# Antibody mutations at the surface of a helix-turn-helix protein

The target was a helix-turn-helix domain-containing protein from Gammaproteobacteria.

Target sequence: MTESNLFELVQLIKSAAGDPSAMTDAIWEAGYRQPERTAEEAAQITIDTFLCCNSFDMPTEFWPRNYDSVLQNELMKAVGGEDGELLGADLKTIASNVINAGFSKEATNG

Starting antibody Fv, numbered sequentially along each chain: VH: EVQLVESGGGLVQPGGSLRLSCAASGFFSDNYLIHWVRQAPGKGLEWVASIYLGNGATYYADSVKGRFTISADTSKNTAYLQMNSLRAEDTAVYYCARSYIFYRYRGYFEYWGQGTLVTVSS VL: DIQMTQSPSSLSASVGDRVTITCRASQSIKNYLAWYQQKPGKAPKLLIYSASKLYSGVPSRFSGSRSGTDFTLTISSLQPEDFATYYCQQTYYGGSAKPTFGQGTKVEIK

Folding the sequences together gives this model.
């Protein structure tokens, strides 16, 4: 079984290497998303995101305002790591981390 | 590739008005701030205004508050700076810039436009 | 509002010199500080984010450090292309949500 998502992800981030916001943008625009969550799971990840925002003293008006923004924060973490430690990694490693974080593209054209 | 392109600069009389545009080639995420930063000839960078795309909140430097209005039209991937009651000290190159709000390494301006010159002179 | 005091306002240096520029915040901004390089007629370019993280494509001779509210940009061996003006910027935003710049440091050829 060959996963075309890894190859496509590497190509998407190639021109944005080392820029976590450009990588996030390219991957999100290409339609990559985490699997649908139960309401309880979605609430938990949102709460965890807000706890991080509070712990890092982010002004409350900048906290995510919708679920897509919460998921984009998860993608940003996946491309750059907890402290940006992934930004110097090779593109295949970054793409693998995005896949391991649960991001995939729905391939439904049938 | 992310690109920001400013337009709308020019020569205007004191007391006049001008509207600057910042067109983005990429996706306008709710997590982005769009900023205007100006630089008078031979001077340093001065932050002017910001808009948070997540909730539309706007922020202004004291020097422009009440005279300038920042706005965005996300359907057009474009931000605007409406400048009213212009003064000679508003003469500057005006840059738009983008930052992504992420709690760990937030808020730096990773993309800047080329700048557009505003000259306020009689 | 958070004030950023940058020093010196200008300096003269020769190719090969070690150059140090400092920036002081009026209150704690943790590590949320960026450094920019600007050449005449051009938009600023990001060099350093999060006080010490090197942005993609920036030469390793550039480094940043923090001690409390004091921040330092160092160029270990100045090159001809490094003659420019350098700005610090706080990206903490604080309660005022205003990103403020230092006044700049012009690095000139001696």
């Amino acid at each position: 079984m060959t996963e075309s998502n890894l190859f496509e992800l590497v190509q998407l981030i190639k021109s944005a290497a080392g820029d976590p916001s450009a990588m996030t943008d390219a991957i999100w625009e290409a339609g990559y998303r985490q699997p649908e969550r139960t309401a309880e799971e979605a609430a938990q990840i949102t709460i965890d995101t807000f706890l991080c925002c509070n712990s890092f003293d982010m002004p409350t008006e900048f906290w995510p305002r919708n679920y897509d923004s919460v998921l984009q924060n998860e993608l940003m973490k996946a491309v750059g790591g907890e402290d940006g430690e992934l930004l110097g990694a090779d593109l295949k490693t970054i793409a693998s981390n995005v896949i391991n974080a649960g991001f995939s593209k729905e391939a439904t054209n049938g | 590739e992310v690109q920001l392109v400013e337009s709308g600069g020019g020569l205007v009389q004191p007391g006049g008005s001008l509207r600057l545009s910042c067109a983005a080639s990429g996706f306008f995420s709710d997590n982005y701030l769009i900023h205007w930063v100006r630089q008078a000839p031979g001077k340093g960078l001065e932050w002017v205004a910001s808009i948070y795309l997540g909730n539309g909140a706007t922020y202004y430097a004291d020097s422009v508050k009440g005279r300038f209005t920042i706005s965005a039209d996300t359907s057009k991937n474009t931000a605007y700076l409406q400048m009213n009651s212009l003064r000679a000290e508003d003469t500057a190159v005006y840059y738009c810039a983008r930052s992504y709000i992420f709690y760990r390494y937030r808020g730096y301006f990773e993309y800047w436009g080329q700048g557009t010159l505003v000259t306020v002179s009689s | 509002d958070i004030q950023m005091t940058q020093s010196p306002s200008s300096l003269s240096a020769s190719v090969g010199d070690r150059v140090t520029i400092t920036c002081r915040a009026s209150q704690s901004i943790k590590n949320y500080l960026a450094w920019y390089q600007q050449k005449p007629g051009k938009a600023p370019k990001l060099l350093i984010y999060s006080a010490s993280k090197l942005y993609s494509g920036v030469p390793s001779r550039f480094s940043g450090s923090r001690s409390g509210t004091d921040f330092t940009l160092t160029i270990s061996s100045l090159q001809p292309e490094d003659f420019a003006t350098y700005y610090c910027q706080q990206t903490y935003y604080g309660g005022s949500a205003k990103p403020t710049f230092g006044q700049g440091t012009k690095v000139e050829i001696k």

All structures and mutation effects were computed from predicted models of the complex, and none was measured.

## The heavy-chain loops

The first mutant combined H:Leu33Val, H:Tyr111Pro and L:Tyr92Arg (H: and L: mark the heavy and light chains; target residues have no prefix). The original residues touched Phe62, Asp19 and Asp57, respectively. Predicted affinity was lower than for the starting design, which remained the incumbent, or best so far. L:Arg92 formed a salt bridge with Asp57, but H:Val33 and H:Pro111 made no stable contact, and those losses probably outweighed the gain.

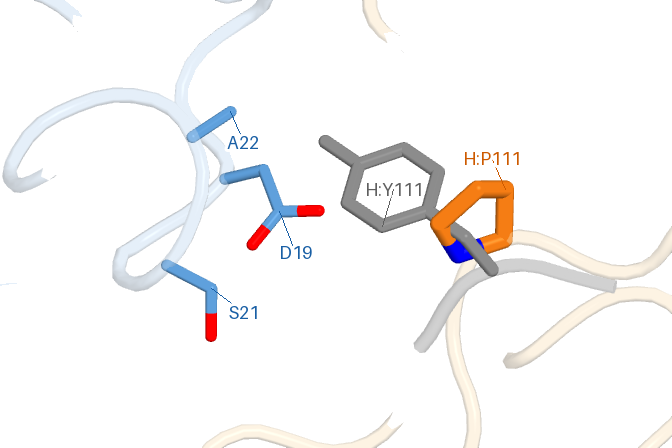
H:Tyr111Pro near Asp19, Ser21 and Ala22, with the old side chain gray, the new one orange and target residues blue. Each close-up shows one of several predicted models, with close polar atoms joined by dashes; the description keeps to bonds found in a majority of the models.

H:Asn31Val replaced a CDR-H1 amide that lay against Ser69 and hydrogen-bonded to it. The change was predicted to be very harmful. The complex could not be modelled reliably, perhaps because valine's side chain cannot form that bond.

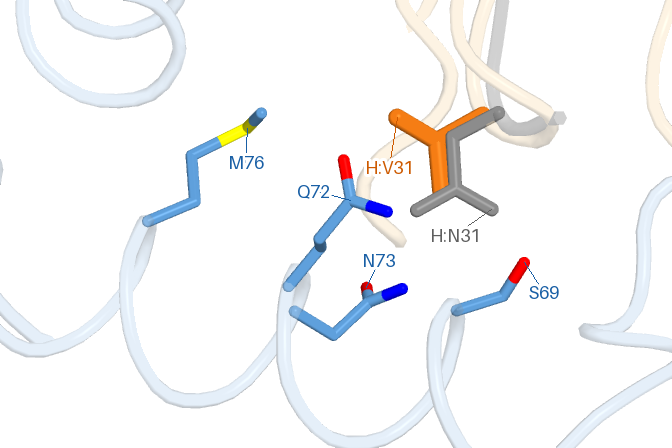
H:Asn31Val near Ser69, Gln72, Asn73 and Met76.

In CDR-H3, H:Arg104Ser removed an arginine that touched Phe56, bonded to the Glu82 backbone and formed salt bridges with Glu82 and Asp83. This was predicted to be harmless, though no improvement, and was not kept. Serine preserved the Phe56 contact and the backbone bond, suggesting that the salt bridges contributed little.

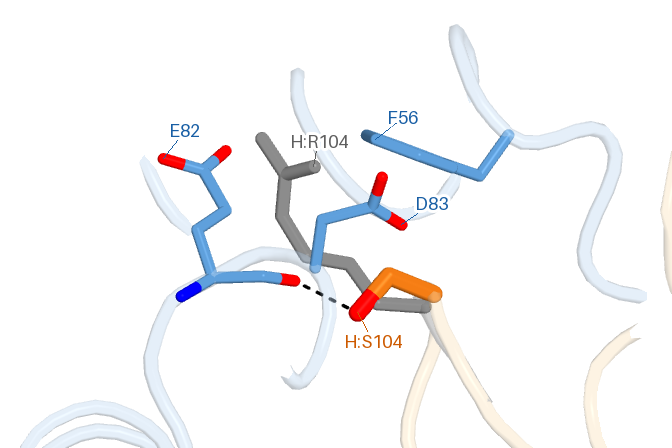
H:Arg104Ser beside Phe56, Glu82 and Asp83.

H:Tyr100Ile exchanged a ring resting on Ser21 and Met76 for a branched side chain. Predicted affinity fell. Isoleucine touched the same residues, and although H:Ser29 lost its hydrogen bond to Gln72, the contacts offered no clear explanation.

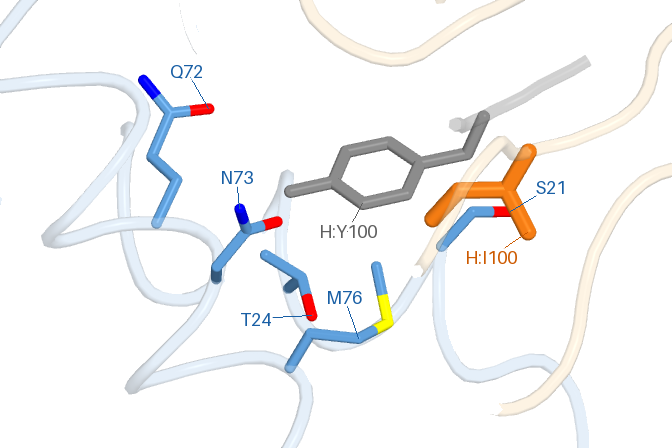
H:Tyr100Ile among Ser21, Gln72, Asn73 and Met76.

H:Tyr111His altered the tyrosine that hydrogen-bonded to Asp19 and packed against it. Predicted affinity was higher, and this mutant became the incumbent. Histidine kept the bond with less packing. Elsewhere, H:Asn31 reached Gln72 and L:Tyr32 bonded to the Phe56 backbone, while L:Tyr55 drew away from Asp19. The smaller polar ring may have let the antibody settle differently.

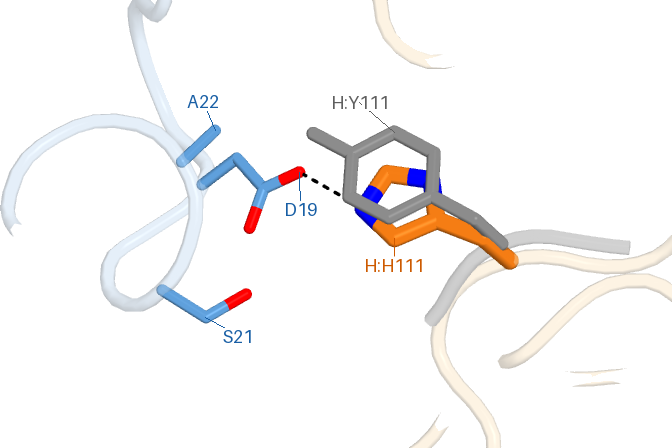
H:Tyr111His near Asp19, Ser21 and Ala22.

## Contacts around Asp25 and Asp83

H:Arg98Thr, L:Lys53Tyr and L:Gly95Tyr came together. The arginine formed a salt bridge with Asp25, the lysine formed one with Asp83, and the glycine grazed Glu61. Predicted affinity was much lower, and no dependable model of the complex emerged. Removing positive charges opposite acidic residues was a plausible cause, but no single mutation could be blamed.

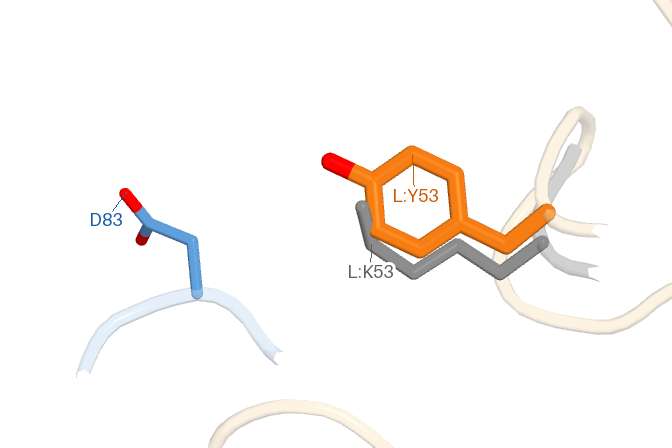
L:Lys53Tyr next to Asp83.

Another mutant carried H:Tyr32Phe, H:Tyr52Ile and H:Tyr105Lys. These tyrosines combined packing with hydrogen bonds: H:Tyr32 to Asp25, H:Tyr52 to the Phe62 backbone, and H:Tyr105 to the backbone of Gly81 and Gly84. The set was predicted to be severely harmful. The antibody's placement became uncertain, possibly because all the hydroxyls and some of the rings were lost at once.

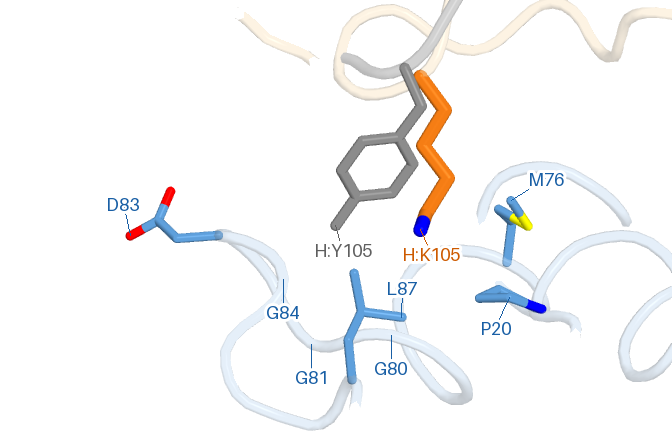
H:Tyr105Lys near Pro20, Met76, Gly81, Gly84 and Leu87.

H:Ser29Thr, L:Tyr55Ile and L:Gly95Leu changed residues that only brushed the target, at Gln72, at Gly18 and Asp19, and at Glu61, respectively. The incumbent kept the higher predicted affinity. The replacements stayed just as peripheral, L:Ala97 gained contact with Phe62, and H:Tyr103 lost Met58. These small shifts left the cause unclear.

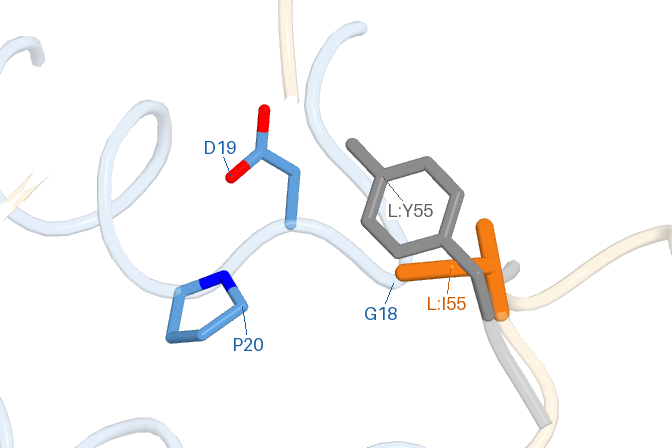
L:Tyr55Ile near Gly18, Asp19 and Pro20.

H:Tyr32Leu, made alone, replaced the ring that lay on Ser21 and Asp25 and hydrogen-bonded to the latter. It was predicted to be harmful. Leucine made no lasting target contact, so hydrophobicity alone seemed a poor substitute for tyrosine's reach and hydroxyl.

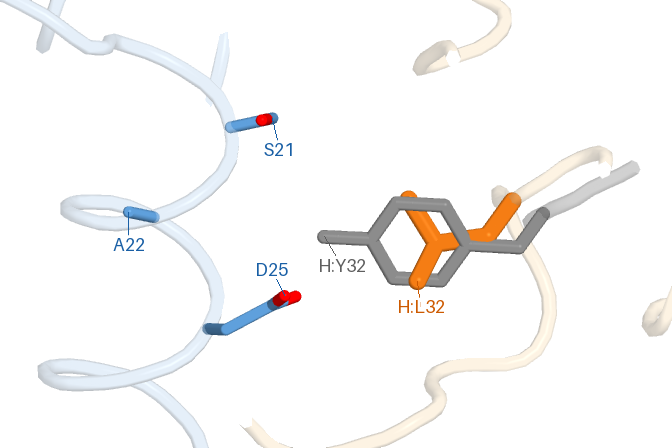
H:Tyr32Leu beside Ser21, Ala22 and Asp25.

## The CDR-H3 tip and nearby light-chain residues

H:Tyr103Phe, H:Arg104Gly and L:Ala97Leu were introduced together. The tyrosine sat against Cys52, Cys53, Phe56 and Met58, the arginine touched Phe56 and paired with Glu82, and the alanine skimmed Glu61 and Phe62. Predicted affinity was far higher, making this the new incumbent.

H:Phe103 left Met58 but added Asn73, Lys77 and Glu82 to its contacts. H:Gly104 bonded to Glu82 backbone to backbone, and L:Leu97 covered Pro59, Glu61 and Phe62. A hydroxyl-free ring next to a flexible glycine may have fitted more snugly while leucine filled spare room, though their separate contributions were unknown.

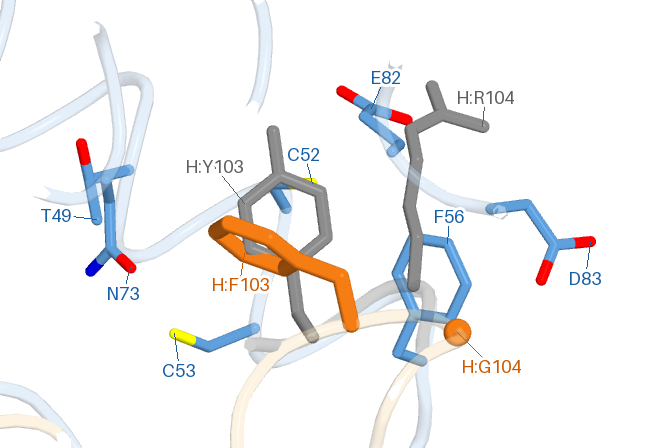
H:Tyr103Phe and H:Arg104Gly near Cys52, Cys53, Phe56, Asn73 and Glu82.

H:Tyr105Asn shortened a side chain that now spanned Pro20, Met76 and the Gly81–Gly84 loop, with hydrogen bonds to the target backbone. Predicted affinity dropped. Asparagine merely grazed the loop and was probably too small to cover this broad patch.

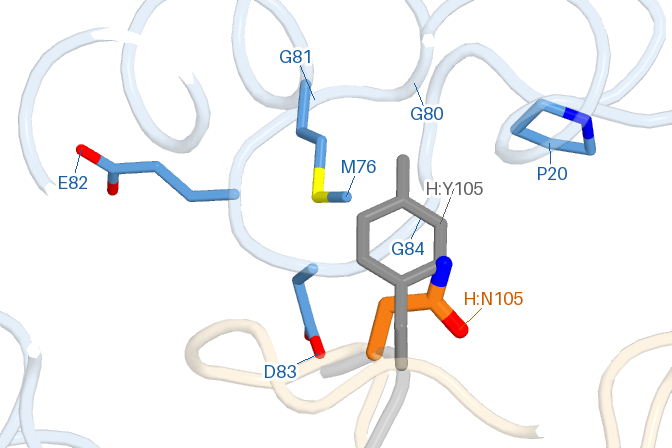
H:Tyr105Asn near Pro20, Met76 and the Gly80–Gly84 stretch.

H:Tyr105Trp changed the same tyrosine, accompanied by L:Thr91Ser, at a position with no stable target contact, and L:Tyr93Phe, whose original ring touched Phe62. The combination was predicted to be helpful and took over as incumbent. Tryptophan lay across Pro20, Met76, Gly80, Gly84 and Leu87 and bonded to the Gly81 backbone. L:Phe93 added Pro59, while L:Ser91 stayed out of contact. Broader nonpolar packing was a likely reason for the gain.

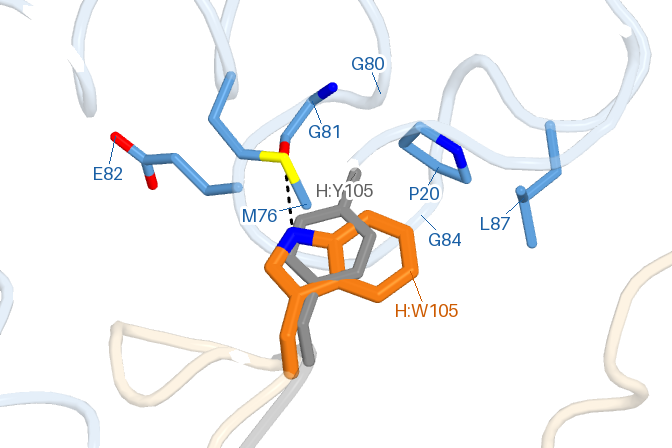
H:Tyr105Trp among Pro20, Met76, Gly80, Gly81, Gly84 and Leu87.

The next mutant joined H:Phe102Leu, L:Tyr49Arg and L:Leu54Tyr. The phenylalanine touched Met58, Trp63, Pro64 and Asn73. The framework tyrosine bonded to the Asp83 backbone and met Leu87, which the leucine only brushed. Predicted affinity was essentially unchanged, so the incumbent stayed. H:Leu102 retained only Pro64 and Asn73, L:Arg49 gained a salt bridge with Asp83, and L:Tyr54 remained peripheral. Gains and losses may have cancelled.

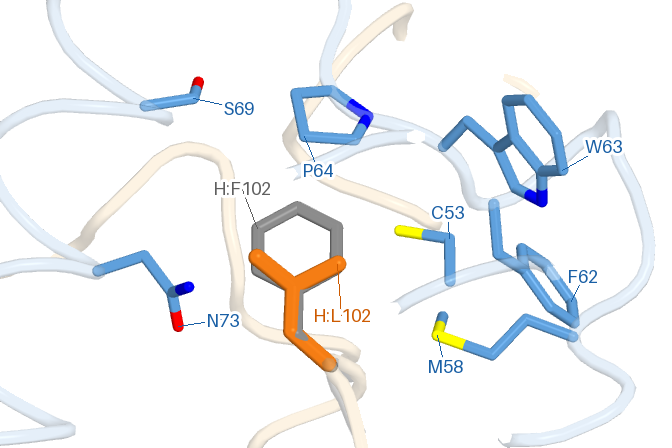
H:Phe102Leu near Met58, Trp63, Pro64 and Asn73.

## The Asp19–Trp28 stretch and the Glu82 loop

H:Phe27Ser, H:Asp30Glu and H:Arg98Met were combined. The phenylalanine rested on Asp25 and Trp28, the aspartate bonded to Asn66, and the arginine held Ser21 and Asp25. The mutant had much lower predicted affinity. H:Ser27 and H:Met98 made no consistent contact, and H:Glu30 barely reached Ser69. This side of the interface had apparently loosened, although the mutations' effects could not be separated.

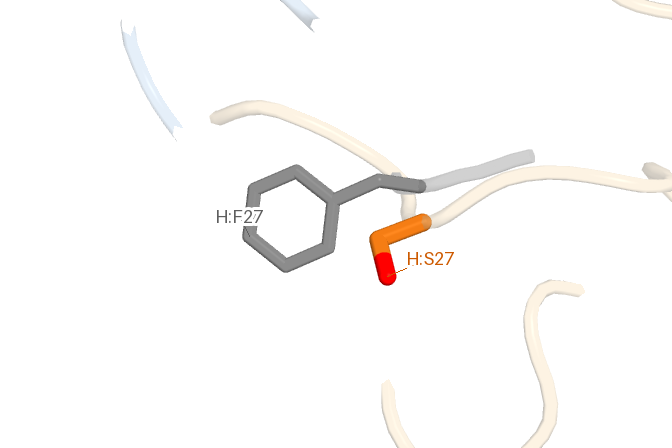
H:Phe27Ser, with the old binder superimposed on the new pose and no target residues drawn.

H:His111Leu, L:Lys53His and L:Tyr55Arg replaced, respectively, a hydrogen-bond partner of Asp19, a salt-bridge partner of Asp83 and a ring lightly touching Gly18, Asp19 and Pro20. Together they were predicted to be highly harmful, and the model gave no trustworthy arrangement. Leucine cannot bond to Asp19 through its side chain and histidine is usually uncharged, so both aspartates may have lost their partners.

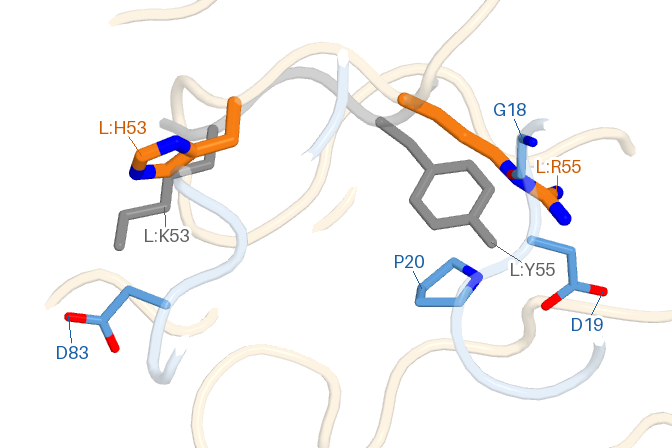
L:Tyr55Arg and L:Lys53His near Gly18, Asp19, Pro20 and Asp83.

H:Phe103Tyr and H:His111Tyr restored starting residues, alongside H:Gly104Val. The phenylalanine sat in the pocket around Cys52, Cys53 and Phe56, the histidine bonded to Asp19, and the glycine bonded to the Glu82 backbone. Predicted affinity was lower. H:Tyr103 bonded to Asn73 but lost Thr49 and Cys53, H:Val104 kept the backbone bond and pressed on Glu82 and Asp83, and H:Tyr111 added a bond to Ser21. The extra bulk may have spoiled the fit despite the new hydrogen bonds.

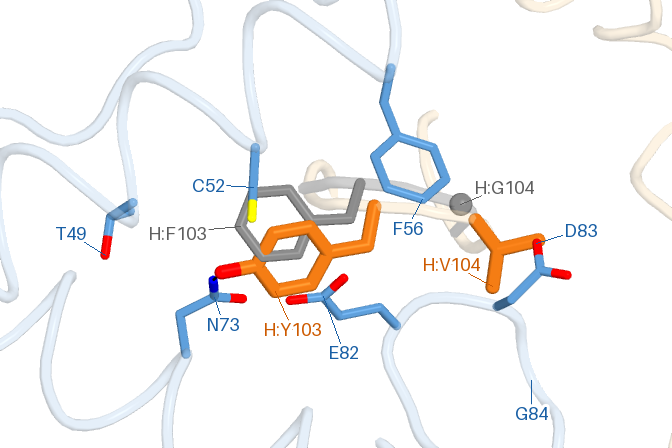
H:Phe103Tyr and H:Gly104Val near Thr49, Cys52, Phe56, Asn73, Glu82 and Asp83.

H:Trp105Tyr reversed just the tryptophan that stretched from Pro20 and Met76 to Leu87. The reversal was predicted to be strongly harmful. Tyrosine made no stable contact here, and CDR-H1 lost interactions with Ser21, Trp28 and Ser69. This supported a major role for tryptophan in this background, though it did not explain why tyrosine had packed well in earlier designs.

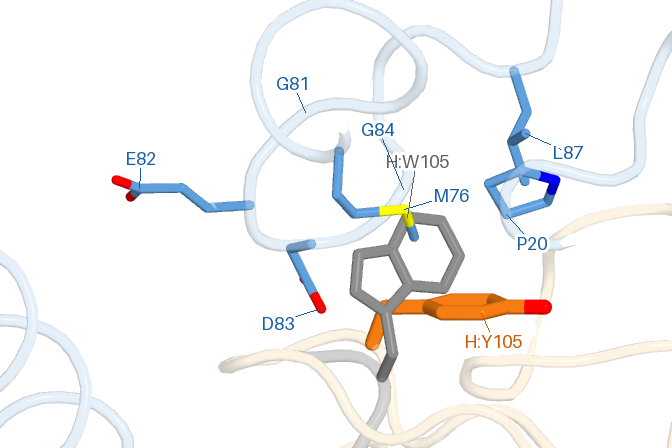
H:Trp105Tyr near Pro20, Met76, Gly81, Gly84 and Leu87.

## The interface as a whole

The best design carried H:Tyr103Phe, H:Arg104Gly, H:Tyr105Trp, H:Tyr111His, L:Thr91Ser, L:Tyr93Phe and L:Ala97Leu. Its predicted affinity was far higher than that of the starting design, and its interface was modelled with confidence.

Its sequence: VH: EVQLVESGGGLVQPGGSLRLSCAASGFFSDNYLIHWVRQAPGKGLEWVASIYLGNGATYYADSVKGRFTISADTSKNTAYLQMNSLRAEDTAVYYCARSYIFFGWRGYFEHWGQGTLVTVSS VL: DIQMTQSPSSLSASVGDRVTITCRASQSIKNYLAWYQQKPGKAPKLLIYSASKLYSGVPSRFSGSRSGTDFTLTISSLQPEDFATYYCQQSYFGGSLKPTFGQGTKVEIK

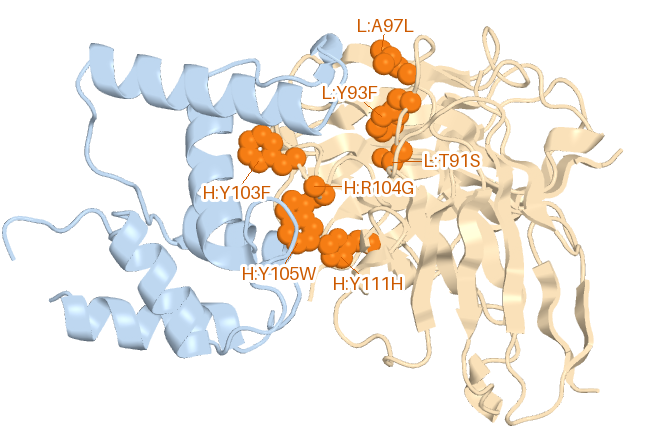
The whole final complex, with the target pale blue, the binder pale orange and side chains that differ from the start as orange spheres.

The predictions favored an aromatic CDR-H3 core, with H:Trp105 across Pro20, Met76 and Leu87, and H:Tyr100 on Met76. They also favored, as a group, H:Phe103 against Cys52, Cys53 and Phe56, a minimal residue at H:104, and L:Leu97 by Pro59. A positive charge at H:104 appeared unnecessary.

Around that core, the models preferred hydrogen-bonding side chains: H:Asn31 at Ser69, H:Tyr32 at Asp25 and H:His111 at Asp19. The salt bridges from H:Arg98 to Asp25 and from L:Lys53 to Asp83 looked worth keeping, though both residues were only changed in combinations. The predictions argued against replacing these polar partners with nonpolar residues, and against shrinking the rings at H:100 and H:105.